The starting design was a 122-residue nanobody that lay against an ArsR family transcriptional regulator from Euryarchaeota, using all three CDRs and one face of its framework. None of these binders was made or assayed, so all structures and effects on binding are predictions.

Target: MYQRILKLLENEESPLSAETISEKTKESLMKTKSLLLRLQEEGKVESTKKDDIIVWQIKKKDDVEKKFEKMGR

Starting design: QVQLQESGGGLVQPGGSLRLSCAASGFTSGPFRDYWVRQAPEKGLEWVSTIAGSGGNTYYKDSVKGRFTVSRDNAKNTLYLQMNSLKPEDAAQYYCAREVFHLFRGGSELYRGQGTQVTVSS

The predicted pose of the binder on its target:
Amino acid sequence: MYQRILKLLENEESPLSAETISEKTKESLMKTKSLLLRLQEEGKVESTKKDDIIVWQIKKKDDVEKKFEKMGR
Amino acid sequence: QVQLQESGGGLVQPGGSLRLSCAASGFTSGPFRDYWVRQAPEKGLEWVSTIAGSGGNTYYKDSVKGRFTVSRDNAKNTLYLQMNSLKPEDAAQYYCAREVFHLFRGGSELYRGQGTQVTVSS
């Protein structure tokens, strides 16, 4: 199921809203949002706010050590 | 106010075992990821293990795979790292961390505990 979301986002050059993902994968919006949050917890996608809309994309290189170095400053 | 408190570190011989605990408090509900990281003297921080918030999927650095097990007790809001077959290279200050994802503004916030020391000596 969320393989369709991952494949869609892997092929997109720009982040997509949950509404657009729902439309393109033909899943309900509620289910799409739930899957995105689960994928976020698994470290596979990330969200940002763009023009007052939450958009989603494949999580770029996950360098946990750099995250902790930045937090220590 | 959020807190992460590690415990369970100590001195063990090579081949020994330790179980680290990380008590989390003050976090709101929502999506999160938990981590164990470590730092040996004069070395940088090293990722050890990850456990996803709701799904509980686990991930490990190759050098600890098969020896370390991350788990979480949701009723106690406590993260664990079971460390078996300990080696001198595992000696470090161990930190737990929680990444909390923002629902309405995107992105995340990362919180870290004070750490607990693991010493492995022959």
């Amino acid at each position: 199921m969320y393989q369709r979301i991952l494949k869609l986002l892997e092929n997109e050059e720009s982040p997509l809203s949950a509404e657009t993902i729902s439309e393109k994968t033909k899943e309900s919006l509620m289910k799409t949002k739930s899957l995105l949050l689960r994928l976020q917890e698994e470290g596979k996608v990330e969200s940002t706010k763009k023009d007052d809309i939450i958009v989603w994309q494949i999580k770029k290189k996950d360098d946990v050590e750099k995250k902790f170095e930045k937090m220590g400053r | 106010q959020v807190q992460l408190q590690e415990s369970g570190g100590g001195l063990v011989q090579p081949g020994g075992s330790l179980r680290l605990s990380c008590a989390a408090s003050g976090f709101t509900s929502g999506p999160f990821r938990d981590y164990w990281v470590r730092q040996a003297p004069e070395k940088g921080l090293e990722w050890v293990s990850t456990i996803a918030g709701s799904g509980g999927n686990t991930y490990y650095k190759d050098s600890v795979k098969g020896r370390f097990t991350v788990s979480r007790d949701n009723a106690k809001n406590t993260l664990y790292l079971q460390m078996n077959s300990l080696k001198p290279e595992d000696a470090a200050q161990y930190y737990c961390a929680r990444e909390v994802f923002h629902l309405f503004r995107g992105g995340s916030e990362l919180y870290r505990g004070q750490g607990t020391q693991v010493t492995v000596s022959s």

Residues are numbered sequentially along each chain, not by an antibody scheme. CDR1 and CDR2 sat on target E41 and E42, while CDR3 reached L37, Q40 and the strand at S47. Binder Y35, V37, L45, W47 and L110 covered the target's C-terminal stretch around V64, F68 and M71.

The first mutant was F32T+R33I. Both binder residues had hydrogen-bonded to target E41, and R33 had sat near the like charge of target K59. The pair was predicted to strengthen binding and became the working design. T32 only brushed E41, while I33 packed against K59. Relief of charge repulsion may have outweighed the lost hydrogen bonds.

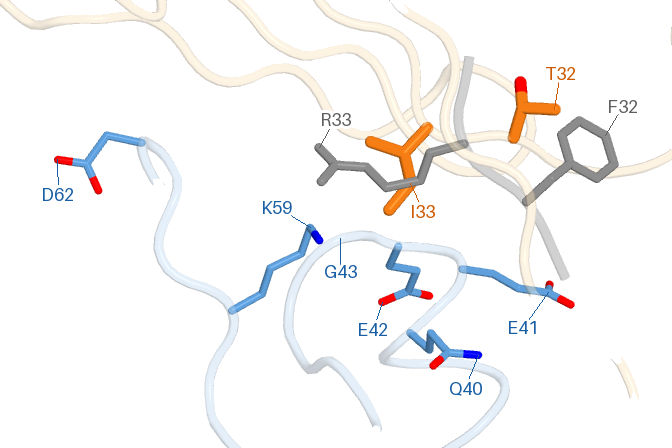
F32T+R33I beside target E41 and K59, with old side chains gray, new ones orange and target residues blue. These views use one predicted model apiece and draw its polar contacts as dashes; the description keeps to bonds found in a majority of the models.

Y59E+G107S altered a tyrosine that bonded to the target's E42 backbone and rested on K61, and a glycine whose backbone bonded to target S47. Predicted binding weakened sharply, and the mutant was dropped. No reliable pose emerged, though a carboxylate near acidic E42 could have been unfavorable.

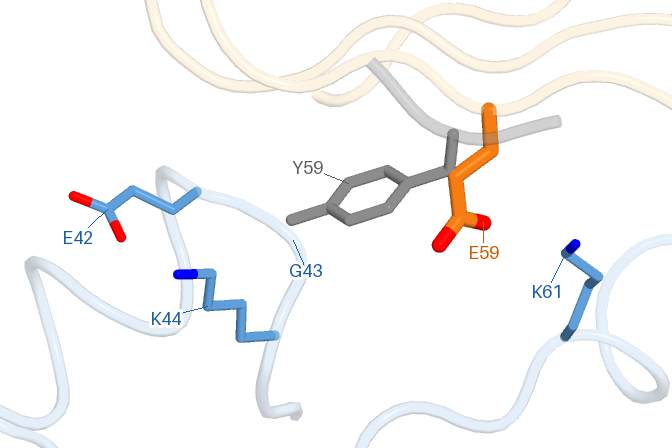
Y59E near target E42, K44 and K61.

In T32F+R105G, the outgoing threonine had grazed target E41, and the arginine target K49 and I54. This mutant was predicted to strengthen binding and was carried forward. F32 found no lasting contact, G105 lay lightly against target L37, Q40 and nearby residues, and backbone bonding to target S47 shifted from binder G107 to G106. Glycine perhaps let the loop settle differently.

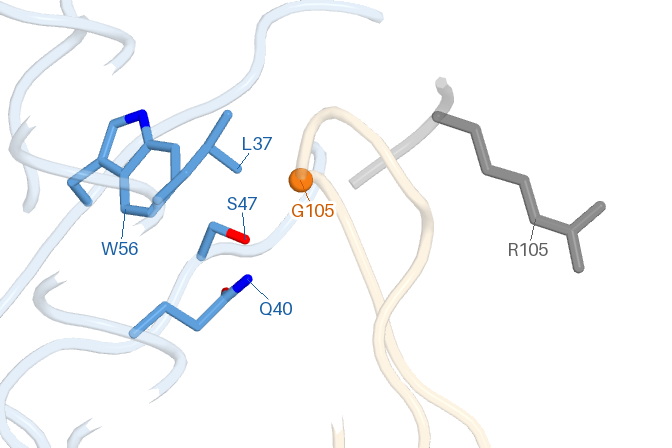
R105G near target L37, Q40, S47 and W56, with the old binder laid onto the new pose.

G30P+H102Y+L110Y changed two residues without steady contacts, along with a leucine that touched target V64, K67, F68 and M71. The prediction was weaker binding, so the working design stood. Y110 hydrogen-bonded to K67 but left V64, and binder E99 lost its salt bridge to K67, possibly a poor trade in this combination.

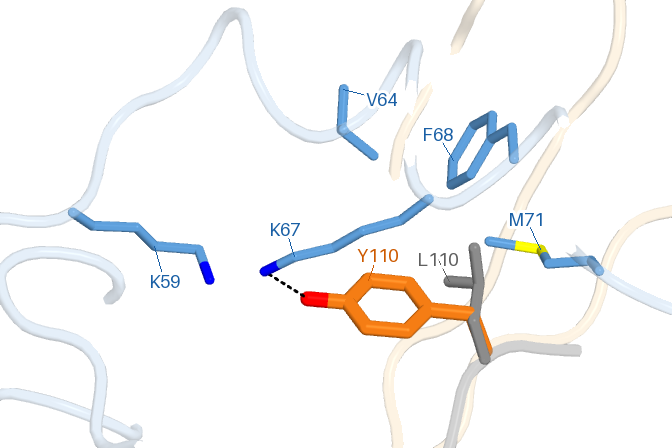
L110Y among target V64, K67, F68 and M71.

Next came Y35V+F101Y+G106Q. Binder Y35 had bonded to target K59 and touched V64, F101 had rested on target Q40, and G106 had bonded to target S47. Together the replacements were predicted to weaken binding and were discarded. Y101 stayed on Q40, but V35 scarcely reached V64, and Q106 exchanged the S47 bond for contact with target I54. The lost hydrogen bonds may have contributed.

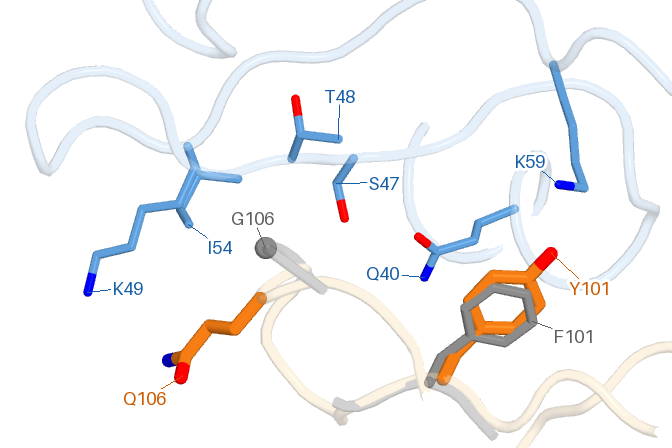
F101Y+G106Q with target Q40, S47 and I54.

G55R+L110Y replaced a CDR2 glycine that had no stable contact and, again, the leucine on the target's C-terminal stretch. Modelled binding weakened, and neither was kept. Y110 bonded to target K67 and left V64 as before, while R55 came near target R38. Repulsion between these arginines was possible, but the contacts did not settle the cause.

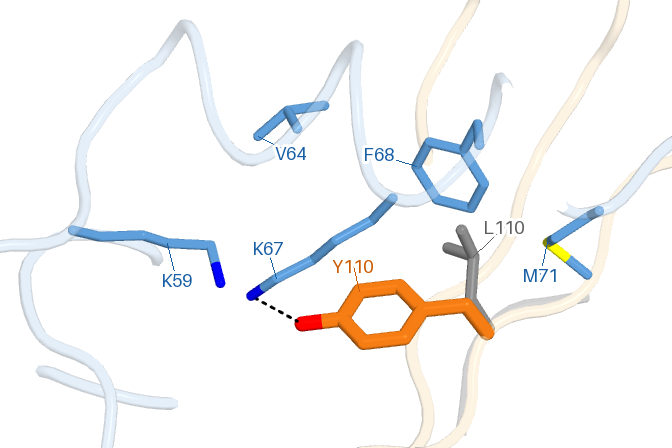
L110Y beside target K59, K67 and F68.

P31Y+F101Q involved the residues resting on target E41 and Q40, respectively. It was predicted to weaken binding greatly and was set aside. Both contacts survived, and Q101 added a bond to the Q40 backbone, but binder Y35 lost its bond to target K59 and L110 left target F68. The new polar contact apparently did not repay what was given up.

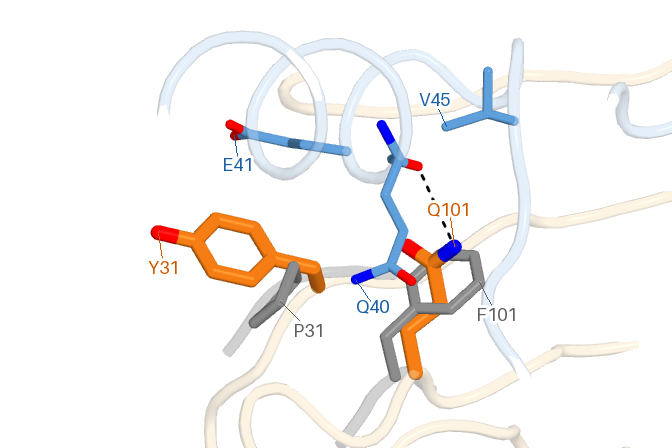
P31Y+F101Q with target Q40, E41 and V45.

In N57S+F101R, the asparagine had packed against target E42 and the phenylalanine against Q40. Much weaker binding was predicted, leaving the working design unchanged. S57 hardly reached E42, while R101 remained on Q40. Thinner packing, or a charge in place of the ring, could have been responsible.

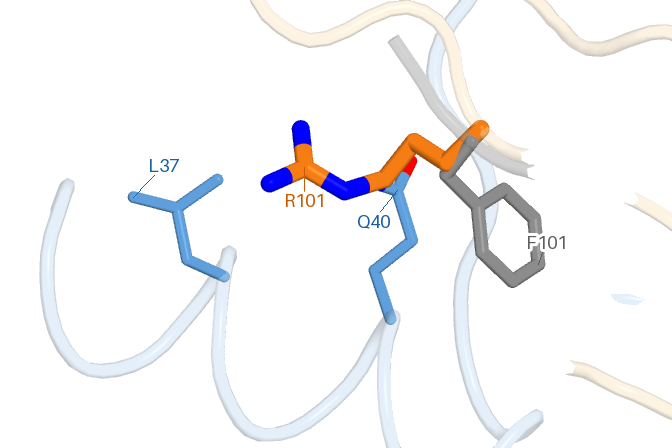
F101R near target L37 and Q40.

G55R+H102Y+L110Y regrouped earlier replacements, and of the old residues only L110 had held steady contacts, with target V64, K67, F68 and M71. This combination was predicted to strengthen binding and became the working design. Y110 now kept V64, K67 and M71, hydrogen-bonded to target K59 and paired its backbone with target G72. R55 still lay near target R38, so that proximity was tolerable. Only H102Y separated this mutant from G55R+L110Y, yet Y102 made no steady contact and had not sufficed in G30P+H102Y+L110Y. Its benefit was probably indirect and dependent on its partners, perhaps through the shape of CDR3.

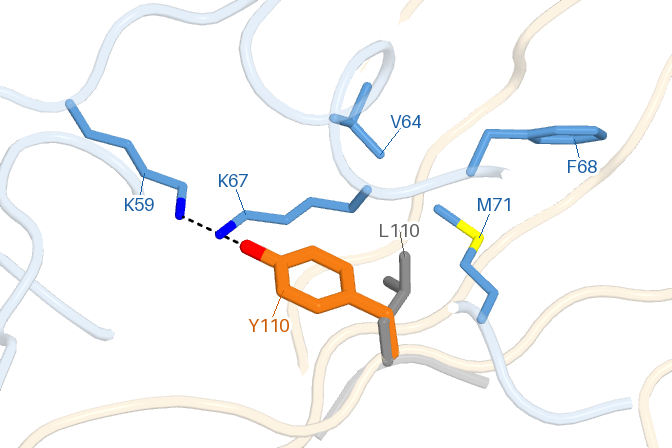
L110Y with target K59, V64, K67 and M71.

I33N+Y110G+Y111F followed. Binder I33 had lightly touched target Q40, E41, G43 and K59, Y110 had held the contacts just described, and Y111 had rested on target G72. Computed binding weakened greatly, and the mutant was dropped. N33 sat much as I33 had, F111 made only faint contact, and G110 kept just the backbone bond to G72. Losing the side-chain packing at 110 was the likeliest cost.

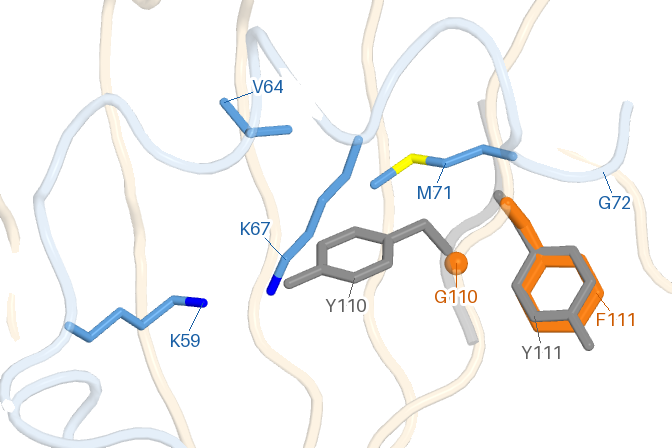
Y110G+Y111F near target V64, K67, M71 and G72.

I33R+Y110L restored two starting residues, replacing the isoleucine that brushed target K59 and the tyrosine bonded to it. The pair was predicted to weaken binding severely and was not kept. Its pose was uncertain, but arginine may have revived the repulsion with K59.

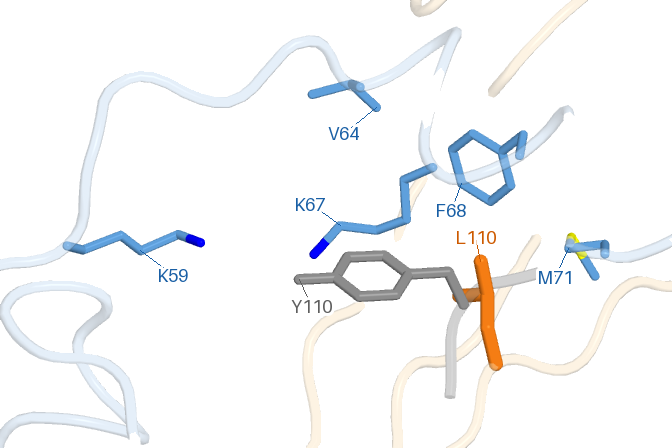
Y110L among target K59, V64, K67 and M71.

In T50P+G53L, binder T50 had lacked a steady contact, whereas G53 had paired backbone to backbone with target E41. Predicted binding was far weaker, so both replacements were discarded. L53 lost that bond and only skimmed E41, and P50 gained no contact. CDR2 may have needed glycine's flexibility, or proline may have distorted the strand leading into the turn.

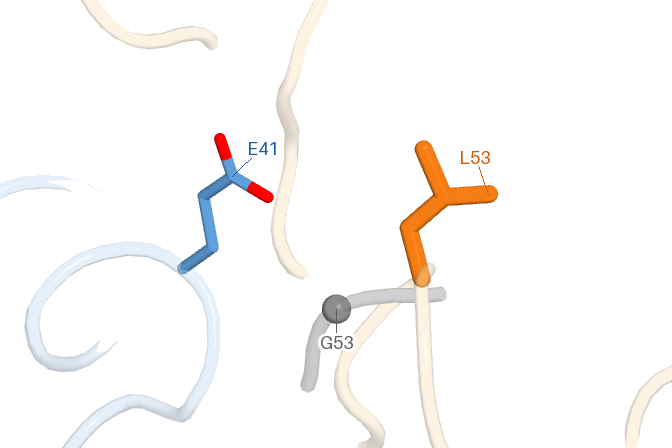
G53L beside target E41.

G30P+F104L+E109Y lay at the margins: binder F104 had grazed target I54, and the other two had no lasting contacts. The trio was predicted to strengthen binding and became the working design. L104 still grazed I54, and P30 and Y109 made no steady contact, so the interface did not explain the gain.

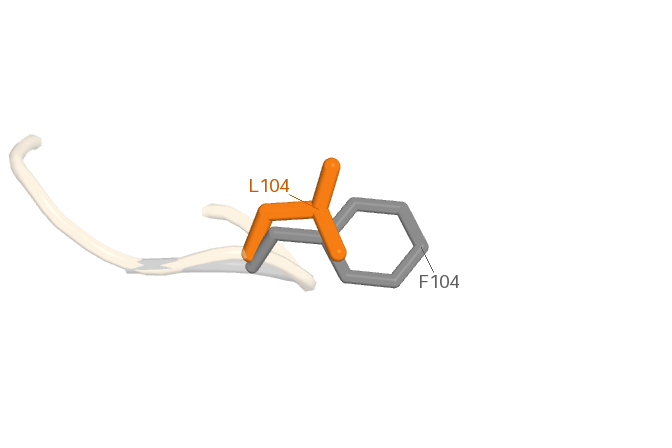
F104L, with no target residue close enough to be drawn.

S54N+G106R+Y111H changed a serine hydrogen-bonded to target E41, a glycine whose backbone bonded to target S47 and K49, and the tyrosine on target G72. A large weakening of binding was predicted, and the working design stood. N54 and R106 kept only glancing contacts, H111 left the target, and binder G107 lost its backbone pairing with S47. A side chain at 106 plausibly disturbed the loop's fit along the strand.

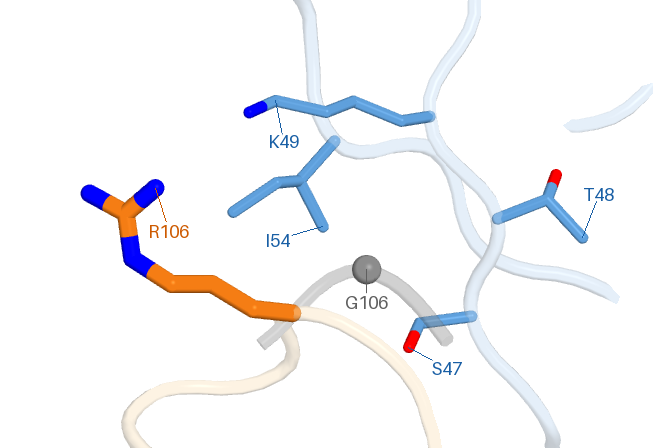
G106R with target S47, T48, K49 and I54.

Before Y35V+Y59S+L104K, binder Y35 had touched target V64, Y59 had engaged target E42 and K61, and L104 had brushed target I54. The mutant was predicted to weaken binding substantially and was dropped. V35 still reached V64 and K104 stayed peripheral, but S59 lost both contacts and binder S54 lost its bonds to target E41. A loosened CDR2 was a likely cause.

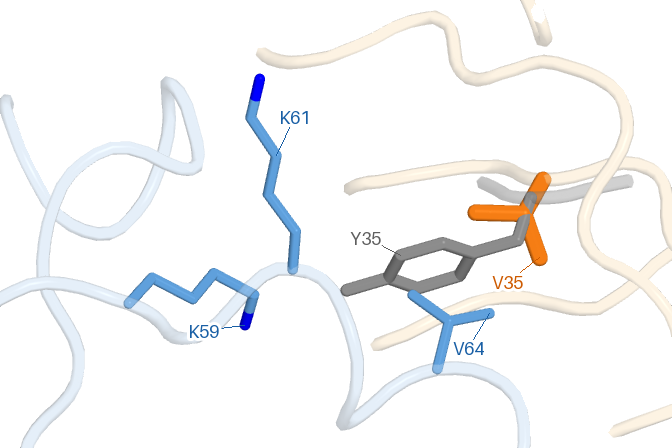
Y35V near target K59, K61 and V64.

I33R+Y110L was then tried on the newer working design, where I33 had lain loosely by target K59 and Y110 had engaged target V64, K67, M71 and G72. Modelled binding again weakened sharply, and the pair was rejected. No dependable pose was available to separate the effect of added charge from that of reduced packing.

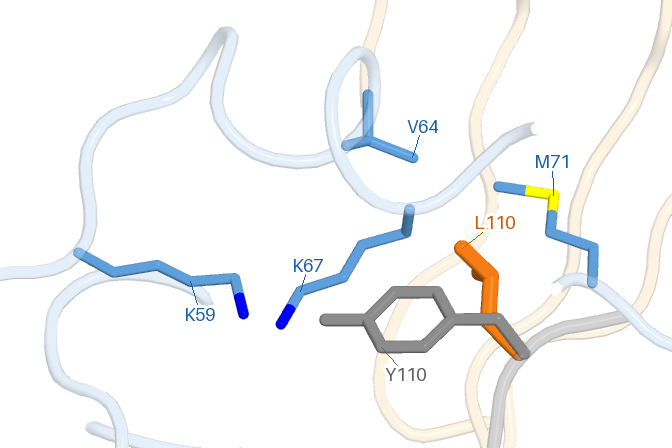
Y110L laid onto the earlier design's pose, beside target K59, V64, K67 and M71.

I33R+L104F+Y110L altered those same two residues and the leucine grazing target I54. It too was predicted to weaken binding greatly and was not kept. The pose remained unresolved, so restoring F104 evidently did not offset the other reversions.

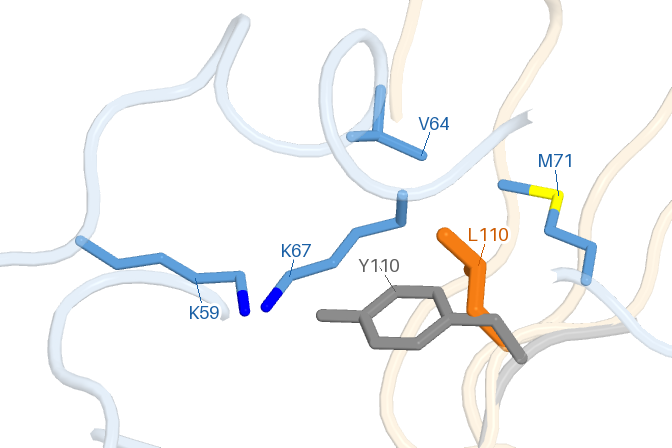
Y110L superposed on the earlier design's pose, with target K59, V64, K67 and M71.

The best design overall carried G30P+R33I+G55R+H102Y+F104L+R105G+E109Y+L110Y and was predicted to bind far more strongly than the start, with a confidently modelled interface.

Final design: QVQLQESGGGLVQPGGSLRLSCAASGFTSPPFIDYWVRQAPEKGLEWVSTIAGSRGNTYYKDSVKGRFTVSRDNAKNTLYLQMNSLKPEDAAQYYCAREVFYLLGGGSYYYRGQGTQVTVSS

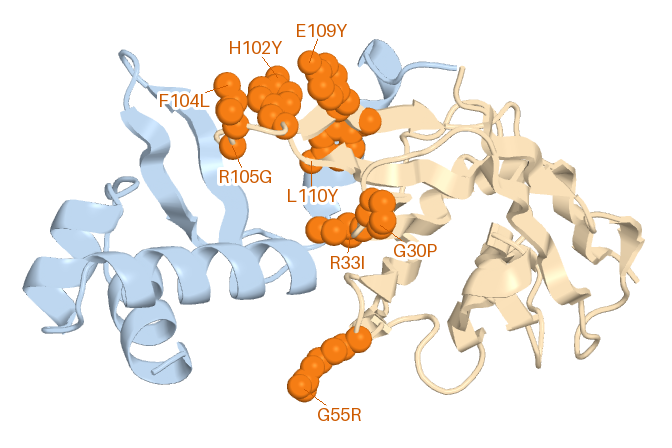
The final complex, with the target pale blue, the binder pale orange and side chains that differ from the start as orange spheres.

The predictions favored a binder that covered target V64, F68 and M71 with aromatic and aliphatic side chains, here Y35, V37, L45, W47 and Y110, although tyrosine at 110 succeeded only in suitable company. Around target Q40 to E42, they favored binder F101 for packing, G53 for a backbone bond, and S54, N57 and Y59 for hydrogen bonds and close contact. Along the target strand at S47 and K49, they favored glycines at binder 105 to 107, leaving the backbone free to pair. Near target K59, which ended in a salt bridge with binder E99, they favored uncharged isoleucine at 33.

The predictions went against mutants that returned arginine to binder position 33, shrank Y35, Y59 or Y110, made 101 more polar, or added side chains at G53, G106 or G107. Because the replacements came in groups, these were patterns across combinations, and some predicted gains came from residues that hardly met the target.